User: The target is a lipocalin-like domain-containing protein from Cyclobacteriaceae.

Target sequence: MELLEGQFPLGVWTDLRYEQEALVLNRSEELKKNTMGYVFKANGTLIVRDLAGWCGTPPIITDDYSGKWRLQGNILKIERQYWGGSFIQQWEILEAGSQQATIKLIESESRN

Starting binder sequence: GPYDLTEENYEVLRRLAKGFPEFEKEFLDILELAKTDPQIEKYAKLFYLQIIQLPRDHQRKDFKGFIGQIKNYLKMKQ

Co-folded model of the target and the binder:
């Protein structure tokens, strides 16, 4: 089933916050400098802006990491990289509006 | 602000730190500093958002890295 443009998770999502047991994401027009965020592309690829690592006291620096995603029902499966390696995670979609989404992290599993 | 660490967030962090006794005391001291140092709170927020997503076998290195970041910050602040 094809997702329509503007439907979560397609597009850019940033301004992450963890509220109780849920992660809240907000739609953006673009990734923000030195801010964590996600770009979910229709072809099943993902860009994750995440910390470049813990680098002492310099300004917080981010990097863009690659990933893959697929949606099965209300479960979003993500394989992605970060500064320390790769892992797989599953998000249960609790609510998904055009401008804000709420997910629950179900599982994270090491790839290396 | 609306994205500051909440007491619930701190509770989650304290609970996670219990799984890493070699870091727990130093980490809890850092969490207390975050309540009065906005830069430490900013680092702690970024740590929180990353650590909760990582699988357990990756969390140890993230704790180590974060604590190192705070130590370097405190050293340069003096």
């Amino acid at each position: 089933m094809e997702l329509l443009e503007g439907q979560f998770p397609l597009g850019v999502w940033t301004d992450l916050r963890y509220e109780q047991e849920a992660l809240v994401l907000n739609r953006s027009e673009e990734l923000k400098k030195n801010t964590m965020g996600y770009v979910f592309k229709a072809n099943g690829t993902l860009i994750v802006r995440d910390l470049a690592g813990w680098c002492g006291t310099p300004p917080i620096i981010t990097d863009d990491y690659s990933g893959k995603w697929r949606l099965q029902g209300n479960i979003l499966k993500i394989e992605r990289q970060y500064w320390g390696g790769s892992f797989i995670q599953q998000w249960e979609i609790l609510e998904a509006g055009s401008q804000q989404a709420t997910i629950k992290l179900i599982e994270s599993e090491s790839r290396n | 602000g609306p994205y500051d660490l909440t007491e619930e967030n701190y509770e989650v962090l304290r609970r996670l730190a219990k799984g890493f006794p070699e870091f727990e005391k130093e980490f809890l001291d850092i969490l207390e500093l975050a309540k009065t140092d906005p830069q430490i709170e900013k680092y702690a927020k970024l740590f929180y958002l990353q650590i909760i997503q990582l699988p357990r076998d990756h969390q140890r290195k993230d704790f180590k890295g974060f604590i190192g970041q705070i130590k370097n910050y405190l050293k340069m602040k003096q």

All structures and effects on binding here come from computed models of the complex, not from measurements.

What happens if the binder takes two substitutions, phenylalanine 47 to arginine and leucine 54 to tyrosine?

Advisor: The pair is predicted to impair binding severely, so the starting design remains the baseline. There, Phe47 in helix 3 rests against the target's Trp54, and Leu54 in the following loop meets the target's Tyr82 and Phe87. The new design cannot be placed reliably on the target. Adding charge or bulk to these nonpolar contacts could be responsible, but the two effects cannot be separated.

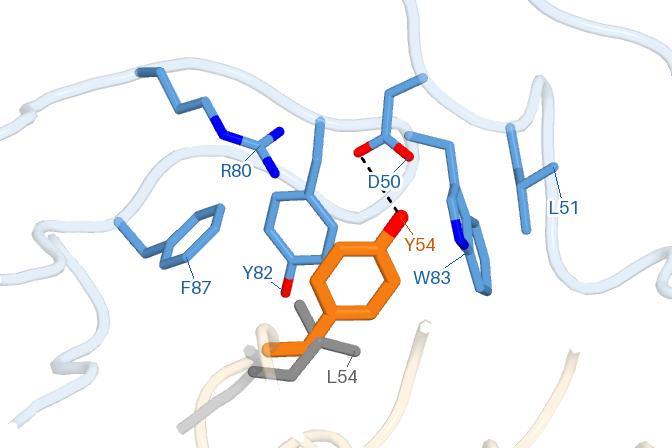
Leucine 54 to tyrosine near the target's Tyr82 and Phe87, with the old side chain gray, the new one orange and target residues blue. Each close-up shows one of several predicted models, with close polar atoms joined by dashes; the text goes by what most predictions agree on, which may be fewer bonds.

User: What about leucine 49 to glutamate with lysine 61 to glutamine?

Advisor: Predicted binding is about the same, and the baseline stays. In helix 3, Leu49 touches the target's Leu16, Arg17 and Met36, whereas glutamate reaches only its Tyr18. In helix 4, glutamine gives up lysine's contact with target Trp83, but keeps the hydrogen bond to the Gly84 backbone and adds one to Tyr82. Gains and losses may cancel.

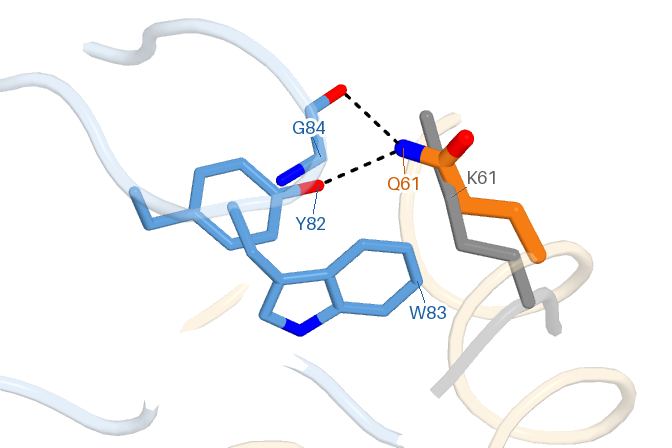
Lysine 61 to glutamine, with the target's Tyr82, Trp83 and Gly84.

User: How does the design with phenylalanine 66 to leucine and methionine 76 to glutamine fare?

Advisor: It is computed to be unfavorable and is not kept. Both positions lie in helix 4. Leucine still meets the target's Trp54, as Phe66 does, but glutamine only grazes target Thr57 and Pro58, where Met76 sits against Thr57. Either substitution could thin the nonpolar cover over this target loop.

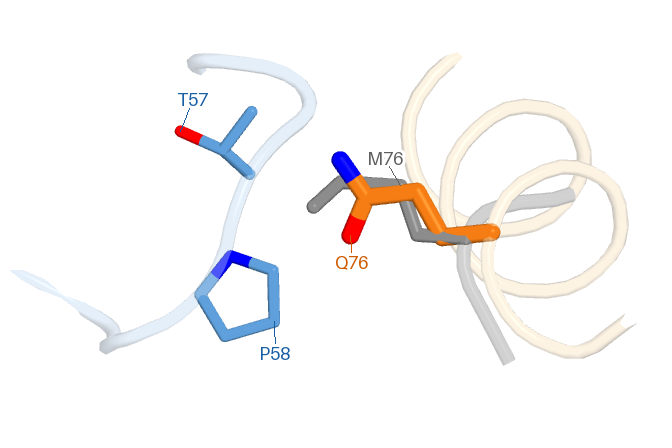
Methionine 76 to glutamine beside the target's Thr57 and Pro58.

User: And proline 55 to alanine?

Advisor: This substitution alone is predicted to impair binding greatly, so proline stays. From the loop between helices 3 and 4, Pro55 lies against the target's Phe87, Ser108, Glu109 and Ser110. Alanine retains only Glu109 and Ser110, and the binder's His58 loses its hydrogen bond to that serine. The proline ring probably both fills this site and holds the loop in shape.

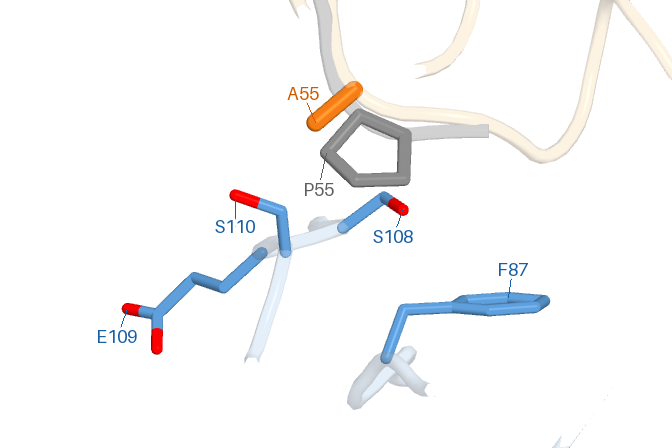
Proline 55 to alanine, with the target's Phe87 and Ser108 through Ser110.

User: What comes of aspartate 57 to lysine together with aspartate 62 to methionine?

Advisor: The combination is computed to be strongly unfavorable, leaving the baseline as it is. These helix 4 aspartates form hydrogen bonds, Asp57 to the target's Ser110 and Asp62 to its Trp54. Lysine merely brushes Ser110, and methionine lies against target Tyr82 and Trp83 instead. The new nonpolar contact apparently cannot make up for what is lost, though neither substitution can be singled out.

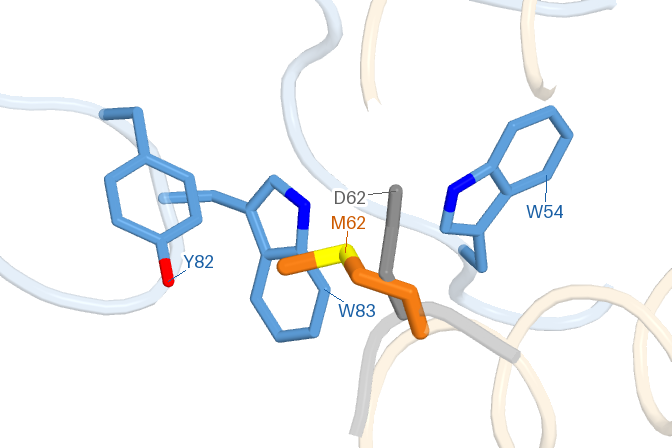
Aspartate 62 to methionine among the target's Trp54, Tyr82 and Trp83.

User: What does glutamine 69 to phenylalanine do?

Advisor: It is computed to be neutral, and glutamine is retained. Gln69 in helix 4 touches the target's Trp54 and hydrogen-bonds to the backbone of its Cys55 and Gly56. Phenylalanine cannot make those bonds, but spreads across target Trp54, Thr57, Pro58 and Ile60. This loop seems to accept polar and nonpolar contact about equally here.

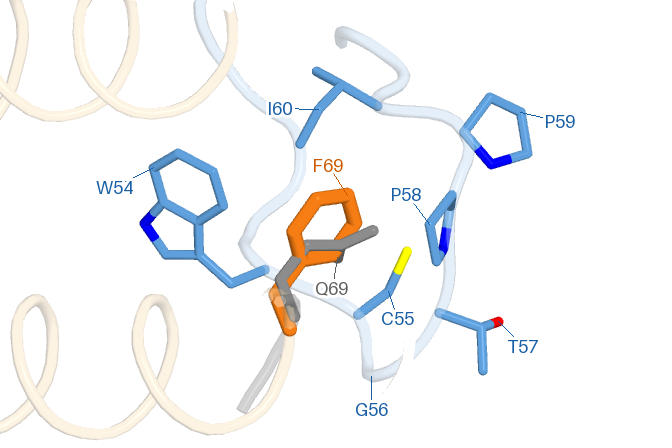
Glutamine 69 to phenylalanine along the target loop from Trp54 to Ile60.

User: How about glutamate 8 to arginine?

Advisor: Predicted binding hardly moves, so the baseline holds. Glu8 in helix 1 leans on the target's Gln20, while arginine forms a salt bridge with its Glu21. The charges match, but a salt bridge exposed to water often yields little, which may be the case here.

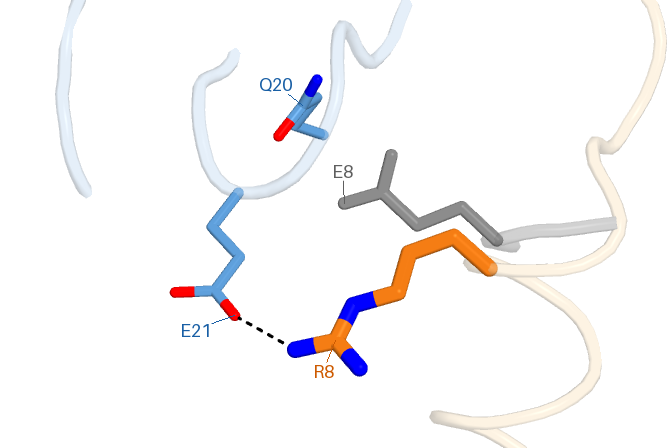
Glutamate 8 to arginine near the target's Gln20 and Glu21.

User: What is the effect of lysine 61 to phenylalanine?

Advisor: It is predicted to impair binding and is dropped. Lys61 lies along the target's Trp83 and hydrogen-bonds to its Gly84 backbone. Phenylalanine loses that bond and scarcely reaches Trp83. Since glutamine keeps the bond in a design that holds level, a flexible hydrogen-bond donor seems to suit this position.

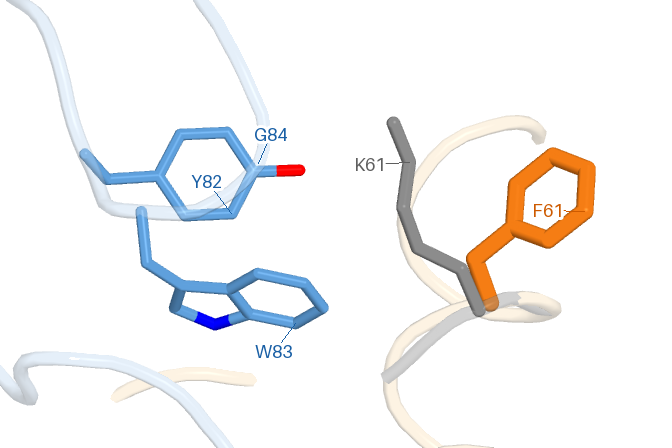
Lysine 61 to phenylalanine, with the target's Tyr82, Trp83 and Gly84.

User: And tyrosine 48 to proline with glutamine 53 to leucine?

Advisor: Together they are computed to be highly unfavorable, and the baseline stands. In helix 3, Tyr48 contacts the target's Tyr18, while Gln53 hydrogen-bonds to its Tyr38 and Gln89. No dependable bound arrangement emerges for the new design. Proline tends to break helices, and leucine's side chain cannot form hydrogen bonds, so either could be the cause.

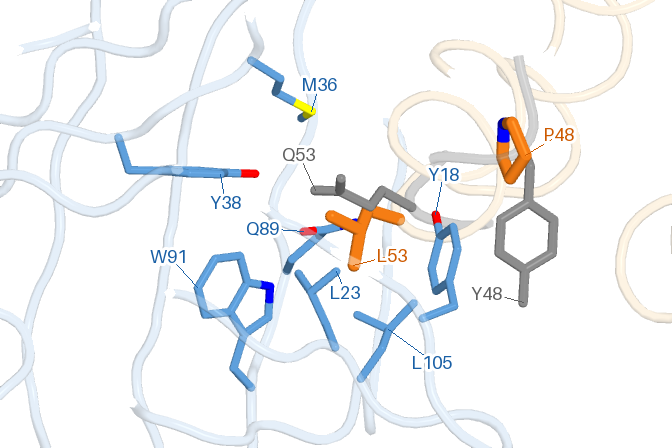
Tyrosine 48 to proline and glutamine 53 to leucine, with target residues including Tyr18, Tyr38 and Gln89.

User: What about tyrosine 43 to glutamine with lysine 45 to phenylalanine?

Advisor: This design is predicted to improve binding and becomes the baseline, with both helix 3 substitutions carried forward. Tyr43 touches the target's Ile60, whereas glutamine meets its Pro58, as the binder's Gln39 now does too. Lys45 has no lasting target contact, but phenylalanine settles against target Arg17. An aromatic ring suits arginine's flat, charged end, and removing lysine may ease repulsion, though the gain belongs only to the pair.

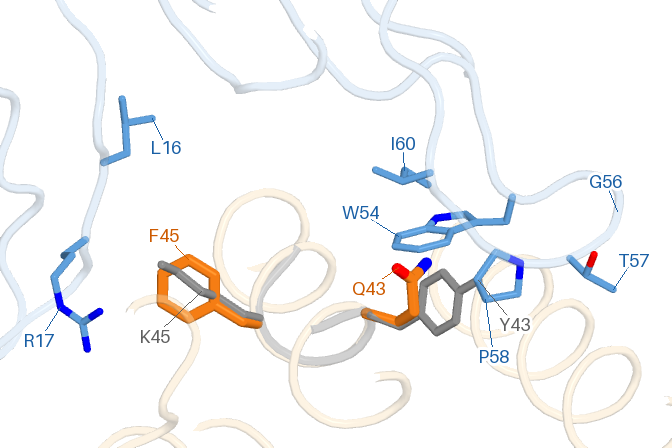
Tyrosine 43 to glutamine and lysine 45 to phenylalanine, with target residues including Arg17, Pro58 and Ile60.

User: From there, what happens with proline 2 to glutamate and leucine 49 to glutamate?

Advisor: The pair is computed to be unfavorable and is not adopted. The backbone of Pro2, in the binder's opening loop, hydrogen-bonds to the target's Arg17, and glutamate loses that link. Glu49 again touches only target Tyr18, giving up Leu16, Arg17 and Met36, and the binder's Phe45 leaves Arg17 as well. Glu49 also appears in an earlier neutral design, so the cost may come from position 2 or from disturbing the new arrangement around that arginine.

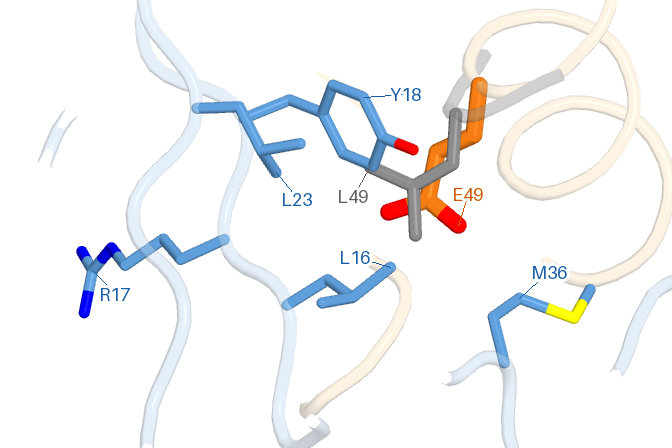
Leucine 49 to glutamate near the target's Leu16, Arg17, Tyr18 and Met36.

User: How does tyrosine 48 to leucine fare?

Advisor: Binding is predicted to improve, and Leu48 joins the baseline. Like tyrosine, leucine contacts the target's Tyr18, and now the binder's Val12 reaches that ring too, while its Glu8 meets target Glu19. The smaller side chain may let helix 1 settle closer. The gain comes despite losses elsewhere, including the hydrogen bond from binder Asp57 to target Ser110.

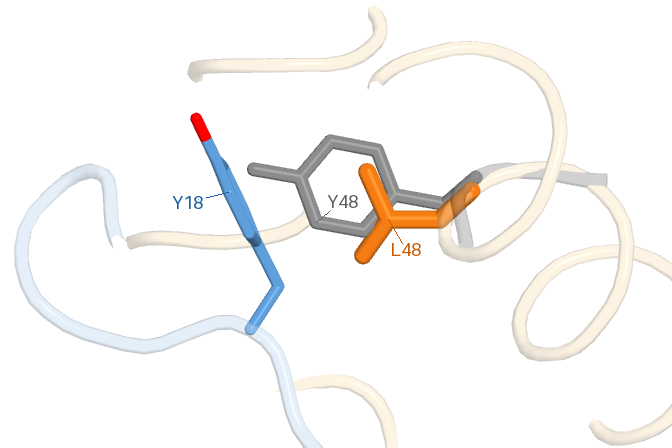
Tyrosine 48 to leucine beside the target's Tyr18.

User: And aspartate 57 to asparagine?

Advisor: No real change in binding is predicted, so aspartate stays. In this baseline Asp57 only skims the target's Ser110, and asparagine does likewise. The negative charge appears dispensable here.

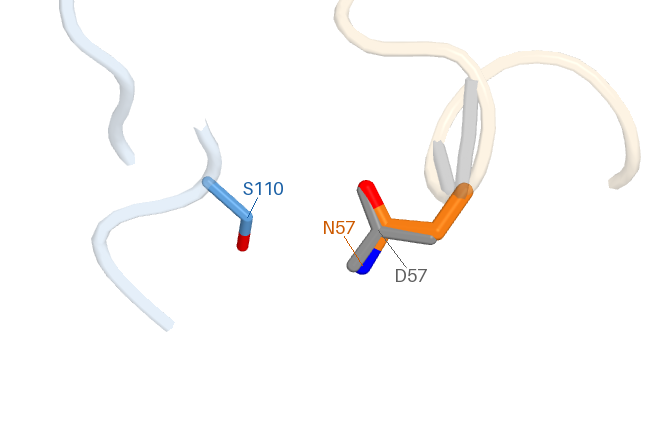
Aspartate 57 to asparagine beside the target's Ser110.

User: What does valine 12 to isoleucine do?

Advisor: The substitution is computed to be neutral and is not kept. Both side chains reach from helix 1 to the target's Tyr18. The binder's Glu8 loses contact with target Glu19 but also escapes the like charge of Glu21. Either branched nonpolar residue seems adequate.

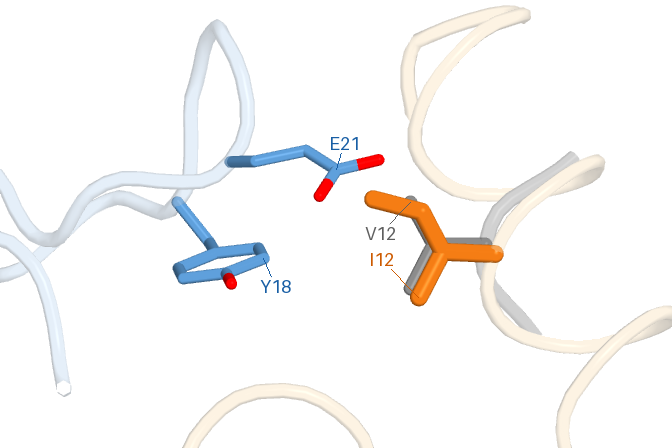
Valine 12 to isoleucine, with the target's Tyr18 and Glu21.

User: What about leucine 49 to methionine with proline 55 to alanine?

Advisor: This design is predicted to impair binding sharply, and the baseline is unchanged. Leu49 normally meets the target's Leu16, Arg17 and Met36, and Pro55 its Phe87 and Ser108 through Ser110, but the new design's position on the target is too uncertain to read contacts from. Ala55 is very costly alone in the starting design and is the likelier cause, leaving methionine's effect unknown.

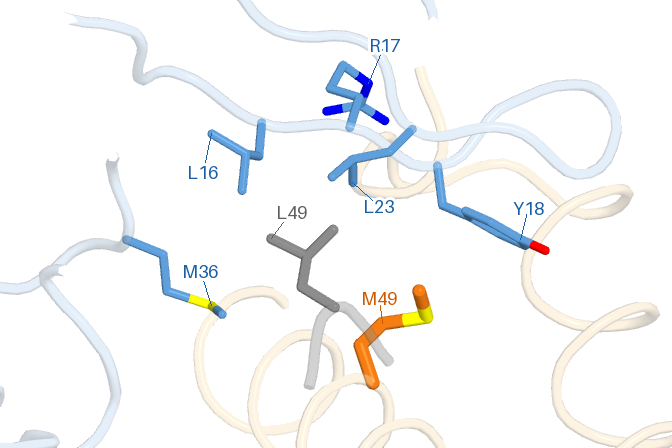
Leucine 49 to methionine, laid onto the earlier design's pose, near the target's Leu16, Arg17 and Met36.

User: How about aspartate 4 to alanine with leucine 54 to phenylalanine?

Advisor: The result is computed to be unfavorable, so neither is carried forward. In the opening loop, alanine preserves Asp4's backbone hydrogen bond to the target's Arg17. Phenylalanine keeps Leu54's contacts with target Tyr82 and Phe87 and adds Trp83, but the binder's Gln50, His58 and Lys61 lose hydrogen bonds to target Trp83, Ser110 and Gly84, respectively. The larger ring may displace its neighbors, although a cost from Ala4 cannot be excluded.

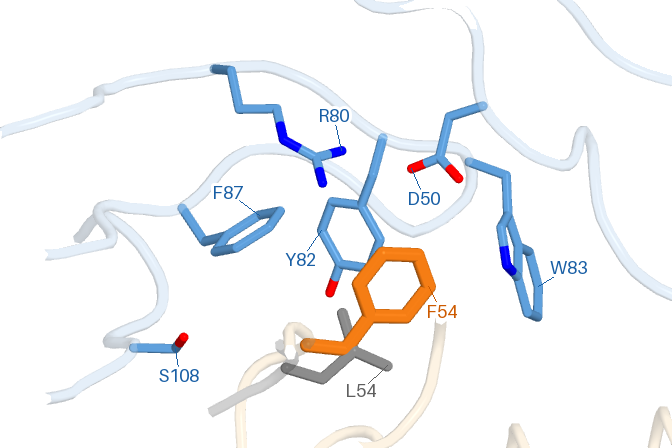
Leucine 54 to phenylalanine among the target's Tyr82, Trp83 and Phe87.

User: Which design comes out best overall?

Advisor: The one combining tyrosine 43 to glutamine, lysine 45 to phenylalanine and tyrosine 48 to leucine. It is predicted to improve binding greatly over the start, and its interface is modelled with confidence.

Final binder sequence: GPYDLTEENYEVLRRLAKGFPEFEKEFLDILELAKTDPQIEKQAFLFLLQIIQLPRDHQRKDFKGFIGQIKNYLKMKQ

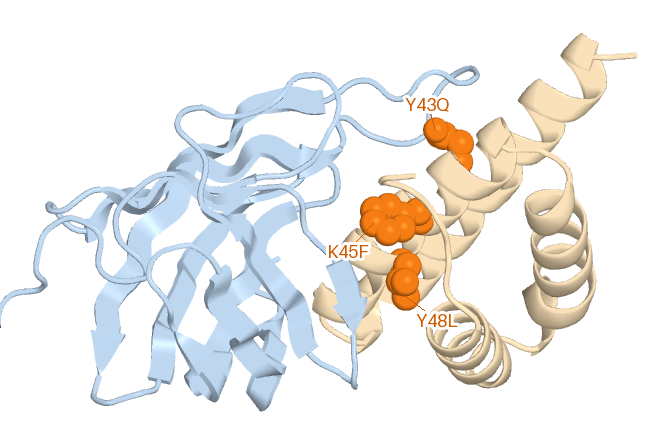
The whole final complex, with the target pale blue, the binder pale orange and side chains that differ from the start as orange spheres.

User: What does this target want from a binder?

Advisor: The predictions favor an interface carried by helix 3, the following loop and helix 4. The clearest single-position preferences are proline at 55 against the target's Phe87 and Ser108 through Ser110, leucine over tyrosine at 48 against its Tyr18, and lysine over phenylalanine at 61, donating a hydrogen bond to its Gly84 backbone. Gln43 and Phe45 are favored as a pair, facing the target's Pro58 and Arg17.

Less directly, paired substitutions support keeping the binder's nonpolar Phe47, Leu54, Phe66 and Met76, along with Gln53 and Asp62 for their hydrogen bonds. Its Gln50 and His58 also form hydrogen bonds in the model, but are never varied. Binder positions 8, 12, 57 and 69 tolerate the single substitutions tried.

The predictions argue against shrinking Pro55 and, more tentatively, against aromatic bulk at 54, proline within helix 3, or stripping contacts from the target's Arg17.